Engineer: The target is the type VI secretion system tip protein TssI/VgrG from Gammaproteobacteria, possibly just one domain of it: MANSTGLQFTVKVGALPASTFAVVDFQLSEALNQPFALSLNLASALPDVDFGAVLDQPCELMVWYEGILQRRVSGIVSAFAQGDTGFRRTRYQADVRPALWRLGLRTNARIFQAQKPETIIGTLLEESGITDYAFALRHDHAPREYCVQYRESDLAFITRLAAEEGLYFFHEFEEGKHRVVFAD

The starting design is a 63-residue minibinder: MLVLKISFRGTPGEDAEEALERREAEALAQASERQREQVRRQYEHFRKEVLLWSKLQKNVEVV

Predicted complex (target, then binder):
Amino acid sequence: MANSTGLQFTVKVGALPASTFAVVDFQLSEALNQPFALSLNLASALPDVDFGAVLDQPCELMVWYEGILQRRVSGIVSAFAQGDTGFRRTRYQADVRPALWRLGLRTNARIFQAQKPETIIGTLLEESGITDYAFALRHDHAPREYCVQYRESDLAFITRLAAEEGLYFFHEFEEGKHRVVFAD
Amino acid sequence: MLVLKISFRGTPGEDAEEALERREAEALAQASERQREQVRRQYEHFRKEVLLWSKLQKNVEVV
């Protein structure tokens, strides 16, 4: 709840009504070359929100100043917990991360041959169902004759490959989307 | 690597703009000529984020 600043926060989770949760507070950790992490402390009139309706669902935090949208942060709910129940209100906690975060959960060993770094990265993103990504490249990145992923997560591999090529990545949050952008 | 931590109820810390300026100068001093463009763009990105959150009076910490 905003105080003297006229600041308001709203959140939408999956198919649940927008009125389901009120934002008590949040913490956001943003870094280049790492998936962001959003921690939400929430309240609801519902004492028994269905975890299946929240976990792994899209979630969008919106920040308003005097009724004007200032910023949004969108991702996927990676964790959800129920806390204390008071008079007519129950506290909940949710962790929200980009879809990219899921690539940290899968380990692989593979070889890419004669492919540009952006092609390799795109392949891994597409395999994980991530189609909303972009490359903002100013320099040419030559094909690698061999590029080896060896017993590391897809995320660690993409992060290492990006760093080797002088790329950095971050997320954009526009029009209800969270796009990962790789730039040099 | 730079991390911005934004919180609704955090205690104000070091001036984030000054911290970024200091960290940028240090990073540029250590960077090769090719790396300097990347460093500048990375810090420009974070500077925009600091400005956004500072206008909204959120506590911003540079880690």

What does the site look like?

Analyst: Every structure and outcome here is a computed prediction, untested by experiment. The binder's first strand and the following loop pair with the target's backbone at Phe26, Leu28 and Glu30. The binder's second helix covers a largely hydrophobic surface that includes target Leu28, Leu32, Val63, Tyr168 and Phe170, with Arg71 and Arg138 nearby. Each round is compared with the incumbent, the best design so far.

Engineer: What does V3I, in the first strand, do?

Analyst: The modelled interface is essentially unchanged, so the starting design stays. Binder Val3 rests against target Ala31. Isoleucine is a slightly larger branched hydrophobe, but the variant cannot be placed reliably, so its contacts are unknown.

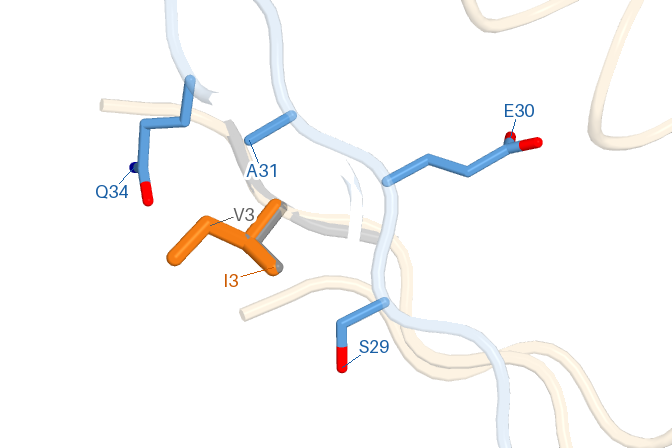
V3I near target Ser29, Glu30, Ala31 and Gln34, with the old side chain in gray, the new in orange and target residues in blue. Throughout, dashed lines are the polar contacts of just the one model drawn; the description keeps to bonds found in a majority of the models.

Engineer: And K5I, further along that strand?

Analyst: The modelled interface holds level, and the change is dropped. Binder Lys5 only grazes target Leu28 and Ser29, whereas isoleucine leans on target Gln27. Binder Phe8 and Leu56 also gain contacts, without any net benefit.

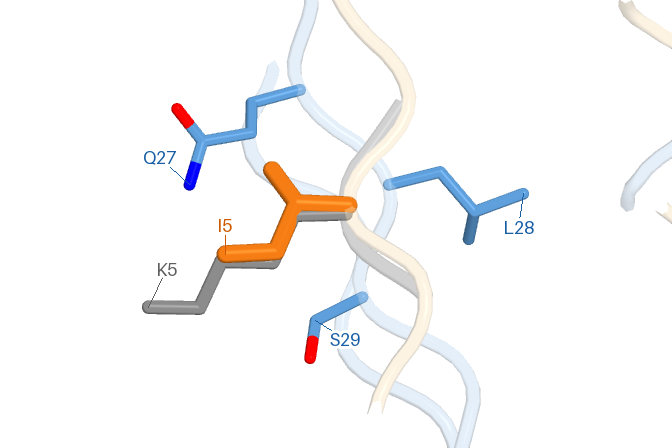
K5I beside target Gln27, Leu28 and Ser29.

Engineer: What about R41L, in the second helix?

Analyst: The modelled interface deteriorates, so Arg41 stays. That binder arginine lies against target Arg138, and removing a like charge might seem helpful. The leucine variant has no dependable pose, however, so contacts cannot explain the loss.

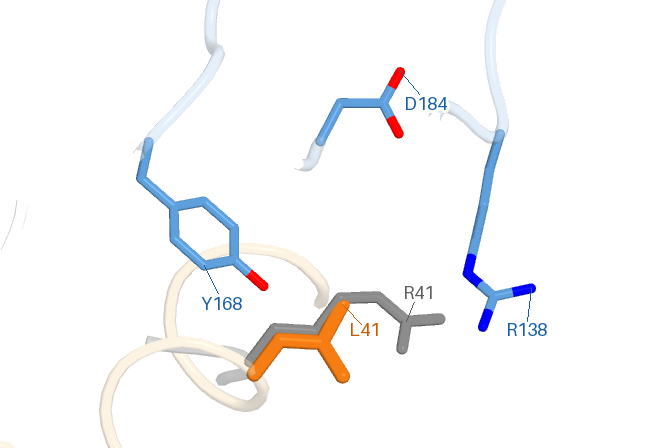
R41L with target Arg138, Tyr168 and Asp184.

Engineer: How does F8Y fare, in the loop after the first strand?

Analyst: It leaves the modelled interface about where it was, and is not kept. Binder Phe8 touches target Phe9 and Asp25 and makes a backbone hydrogen bond with target Phe26. Tyrosine preserves all this and adds packing against Phe26, to no evident advantage.

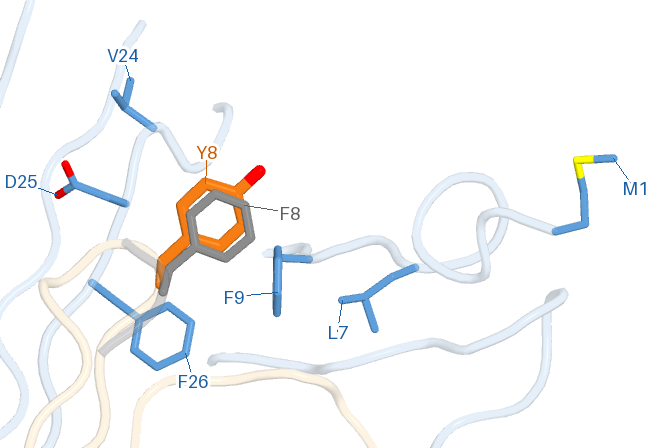
F8Y among target Leu7, Phe9, Val24, Asp25 and Phe26.

Engineer: Back in the strand, what comes of L4W?

Analyst: With tryptophan, the modelled interface deteriorates. Binder Leu4, which is retained, pairs with target Glu30 through the backbone. A bulky ring might disturb that pairing, but this is a guess, since the variant's placement is uncertain.

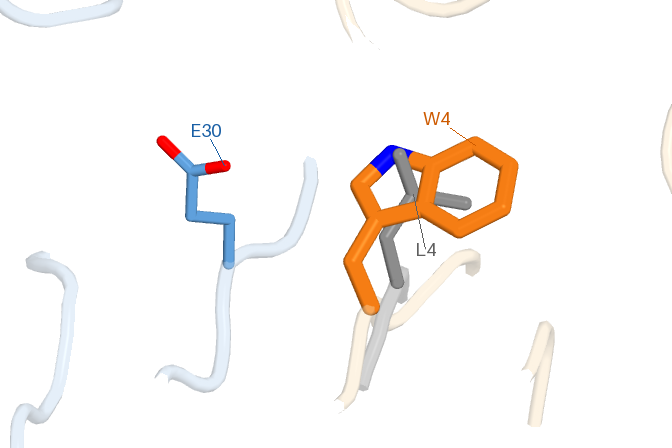
L4W next to target Glu30.

Engineer: What does R41P do in the second helix?

Analyst: The modelled interface comes out much the same, and the incumbent stands. Proline gives up the contact with target Arg138 and meets target Tyr168. Binder Gln38 loses its hold on target Gly166 and Tyr168, and binder Trp53 leaves target Phe26. Proline usually strains a helix, so its being tolerated where leucine is not remains unexplained.

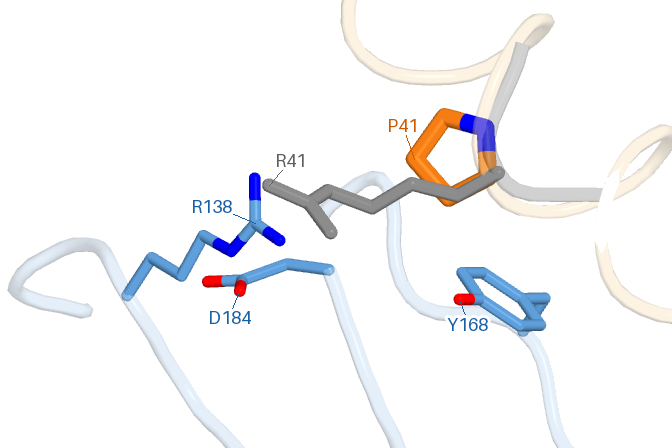
R41P with target Arg138, Tyr168 and Asp184.

Engineer: What about L2R, near the binder's N-terminus?

Analyst: The modelled interface deteriorates, and arginine is rejected. Binder Leu2 merely brushes target Glu30, Ala31 and Leu32. A long, charged side chain may suit this edge poorly, though there is no trustworthy pose to show why.

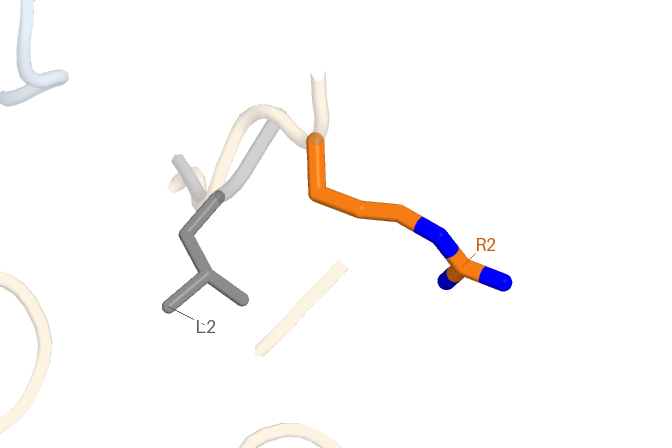
L2R laid onto the earlier design's pose, with no target residue close enough to draw.

Engineer: And L2V at the same position?

Analyst: The modelled interface improves, making this the new incumbent. Valine only skims target Glu30 and Ala31, and no longer reaches Leu32. The gains appear elsewhere: binder Phe8 settles against target Phe26, and binder Leu56 against target Val63. A compact residue may let the binder seat better, but those same contacts appear with K5I without benefit, so they are not a full explanation.

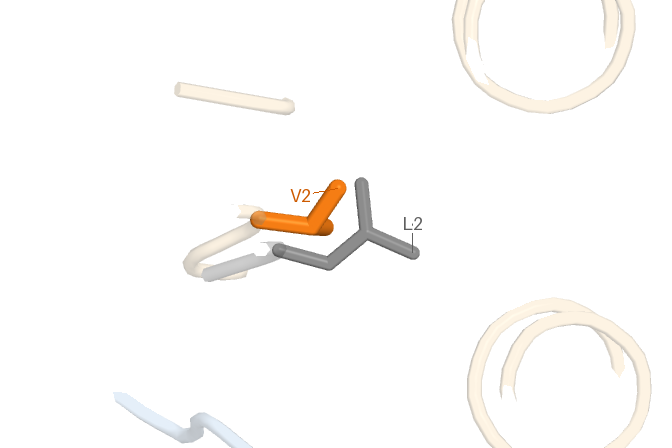
L2V, with no target residue close enough to draw.

Engineer: With Val2 in place, what does F8W do?

Analyst: It makes the modelled interface deteriorate, so Phe8 remains. Tryptophan still touches target Phe9 and Asp25 but loses target Phe26, which binder Lys58 now contacts. Binder Arg9 also loses its salt bridge to target Asp25. The larger ring probably fits this spot less well.

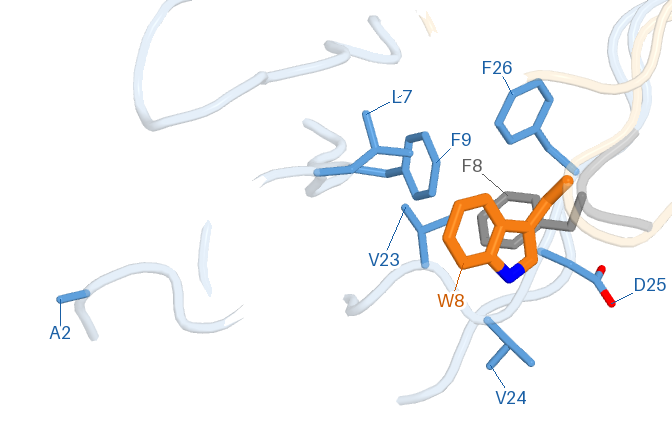
F8W among target Leu7, Phe9, Val23, Val24, Asp25 and Phe26.

Engineer: How about W53E, late in the second helix?

Analyst: The modelled interface deteriorates sharply, and the change is discarded. Binder Trp53 spreads across target Phe26, Leu28, Val63, Arg71 and Val73. The glutamate variant cannot be positioned with confidence. The likely cause is that a small charged group cannot replace a broad ring on this mostly nonpolar patch.

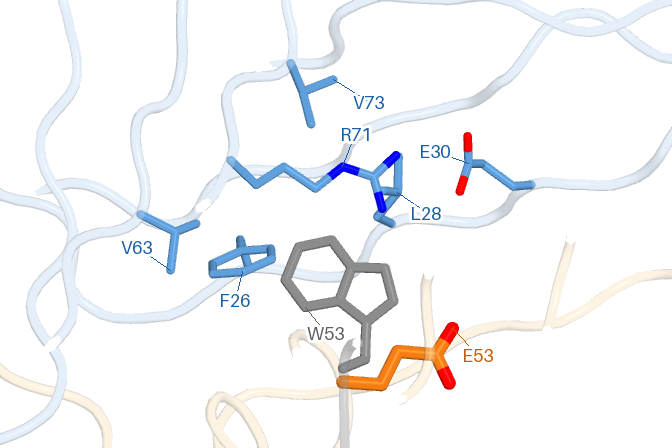
W53E with target Phe26, Leu28, Glu30, Val63, Arg71 and Val73.

Engineer: What happens with the charge reversal E49R?

Analyst: There is no real movement in the modelled interface, so Glu49 stays. That binder glutamate forms a salt bridge with target Arg71 while sitting near the like charge of target Glu30. Arginine bridges to Glu30 instead. Other contacts shift both ways: binder Glu37 gains a hydrogen bond to target His139, for example, while binder Arg41 loses one to the backbone of target Asp184. With both charges on offer, the target seems to accept either partner.

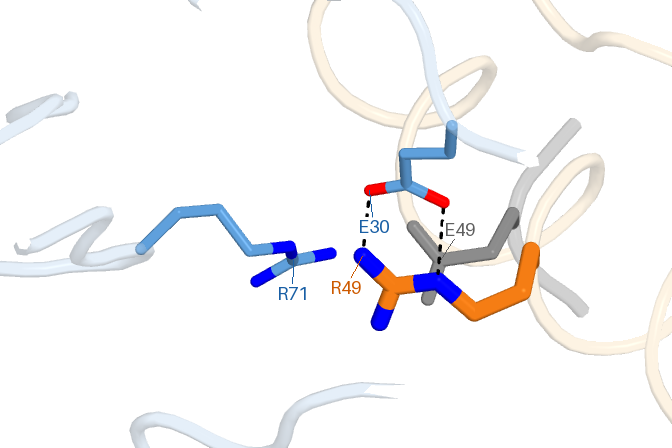
E49R with target Glu30 and Arg71.

Engineer: And H45Y, a turn earlier in the helix?

Analyst: The modelled interface improves greatly, and Tyr45 joins Val2 in the incumbent. Both histidine and tyrosine lie against target Leu32 and Phe170, but the larger ring plausibly covers these hydrophobic residues better. Binder Trp53 also gains a hydrogen bond to target Glu30. The salt bridge from binder Arg9 to target Asp25 disappears, which suggests it is dispensable.

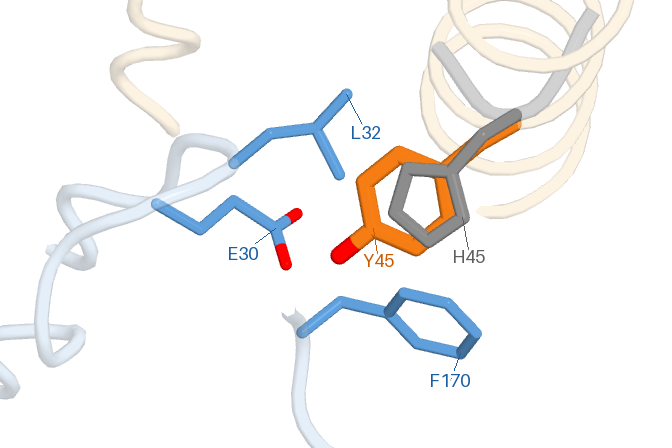
H45Y with target Glu30, Leu32 and Phe170.

Engineer: What is the effect of Q38L, earlier in that helix?

Analyst: Here the modelled interface deteriorates, and glutamine is kept. Binder Gln38 hydrogen-bonds to the backbone of target Gly166 and nestles against target Tyr168 and Asp184. Leucine touches the same residues, but its side chain cannot make that bond, which probably accounts for some of the loss. Binder Trp53 also slips off target Val73.

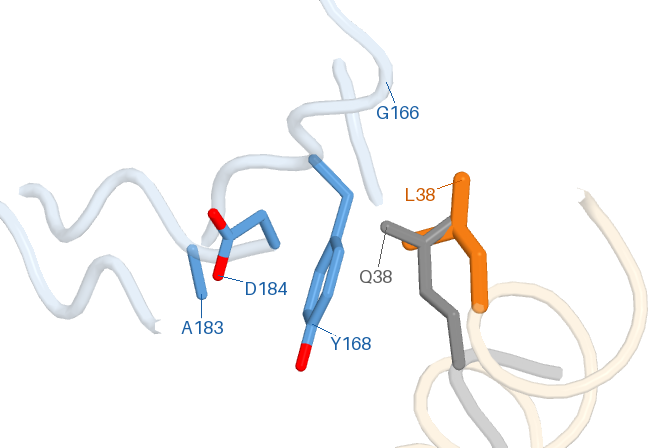
Q38L among target Gly166, Tyr168, Ala183 and Asp184.

Engineer: What about F46Y, next to binder Tyr45?

Analyst: The modelled interface improves, and Tyr46 is carried forward. Binder Phe46 already rests on target Leu32. Tyrosine keeps that contact and adds a hydrogen bond to the same residue's backbone, presumably through its hydroxyl. That polar link, gained without sacrificing the ring, is the likely benefit.

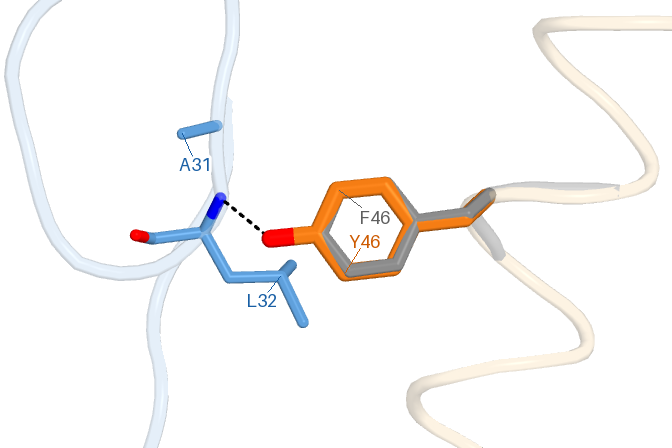
F46Y beside target Ala31 and Leu32.

Engineer: How does F8Y behave on this incumbent?

Analyst: This time the modelled interface deteriorates, so Phe8 stays. Phenylalanine contacts target Phe9, Asp25 and Phe26, whereas tyrosine keeps only Asp25, and binder Lys58 moves against Phe26. In the earlier, neutral round, tyrosine touched both target rings. Holding that aromatic pair seems to matter, and whether tyrosine can do so depends on the rest of the binder.

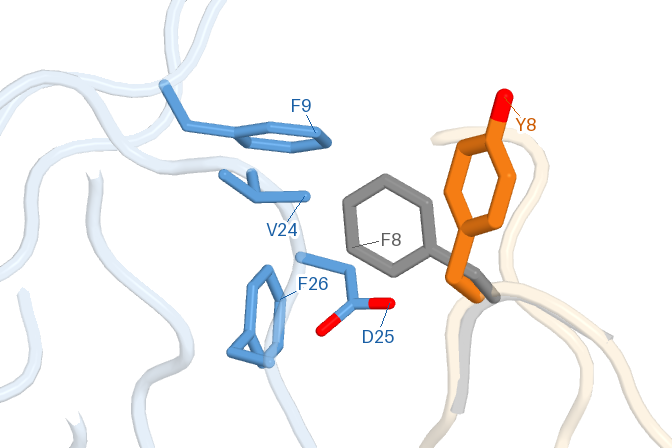
F8Y with target Phe9, Val24, Asp25 and Phe26.

Engineer: What does L52E do, toward the end of the second helix?

Analyst: The modelled interface deteriorates badly, and leucine is retained. Binder Leu52 lies against target Arg71. Glutamate might be expected to form a salt bridge, yet it hardly reaches the arginine. Binder Trp53 loses target Val63 and binder Gln38 loses packing against target Asp184, although binder Lys58 gains target Phe26. Nonpolar contact with the arginine appears more useful here than an opposite charge.

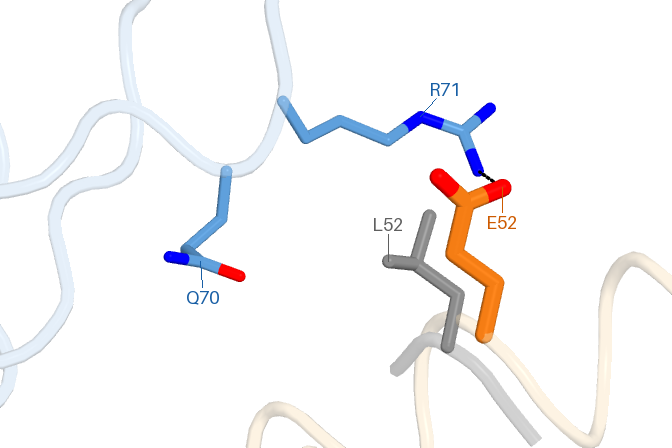
L52E near target Gln70 and Arg71.

Engineer: And V3T, in the first strand?

Analyst: The modelled interface deteriorates steeply, so Val3 stays. Threonine touches target Ala31 just as valine does, so the contacts do not explain the drop. It has a similar shape but replaces a methyl with a hydroxyl. Since isoleucine is tolerated on the starting design, the position may need to be nonpolar.

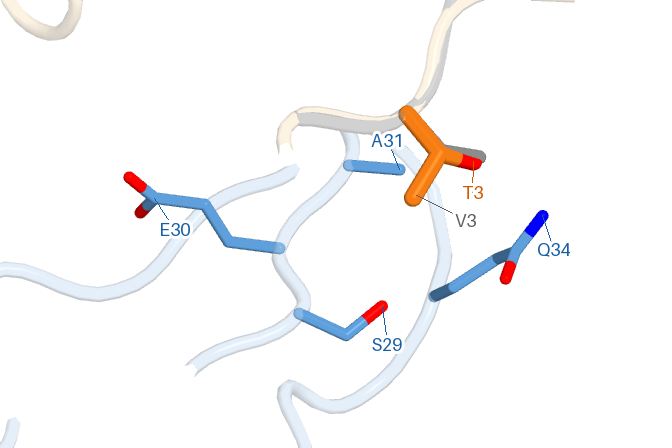
V3T near target Ser29, Glu30, Ala31 and Gln34.

Engineer: What about K5R, in the same strand?

Analyst: It makes no appreciable difference to the modelled interface, and the incumbent stands. Like lysine, arginine makes only glancing contact with target Leu28 and Ser29. Together with the isoleucine result, this suggests a permissive position.

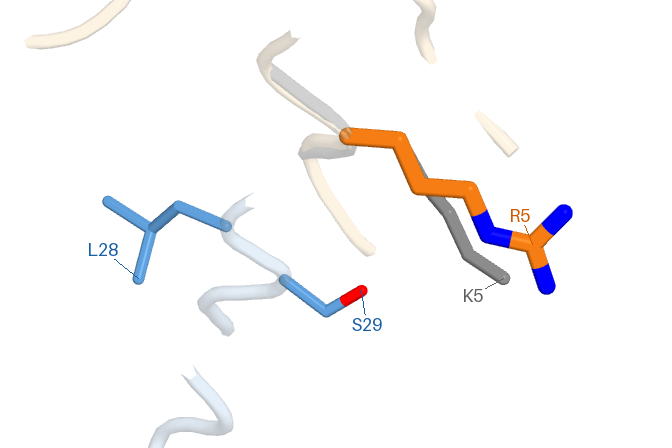
K5R beside target Leu28 and Ser29.

Engineer: Which design is best overall?

Analyst: The one carrying L2V, H45Y and F46Y, whose modelled interface is confidently predicted and greatly improved over the start: MVVLKISFRGTPGEDAEEALERREAEALAQASERQREQVRRQYEYYRKEVLLWSKLQKNVEVV

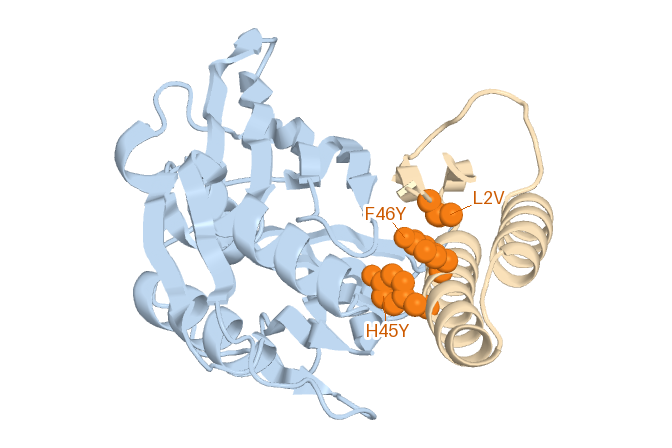
The final complex, with the target in pale blue, the binder in pale orange and side chains that differ from the start as orange spheres.

Engineer: So what does this target want from a binder?

Analyst: The predictions favor a strand paired with the target's edge, beside a helix rich in aromatic residues. In the strand, binder Leu4 and Ile6 make backbone hydrogen bonds to target Glu30 and Leu28. A compact valine is preferred at binder position 2, a branched hydrophobe at 3, and phenylalanine at 8, against target Phe9 and Phe26.

On the helix, binder Trp53 covers the patch around target Leu28 and Val63, while Leu52 lies against target Arg71. Tyrosine is favored at binder position 45, over target Leu32 and Phe170, and at 46, where it bonds to the backbone of Leu32. Binder position 38 prefers glutamine, which can bond to the backbone of target Gly166. There is more freedom at binder position 5, and either charge serves at 49.

The predictions argue against glutamate at binder position 52 or 53 and threonine at 3 most strongly. They also disfavor arginine at 2, tryptophan at 4, rings larger than phenylalanine at 8, and leucine at 38 or 41.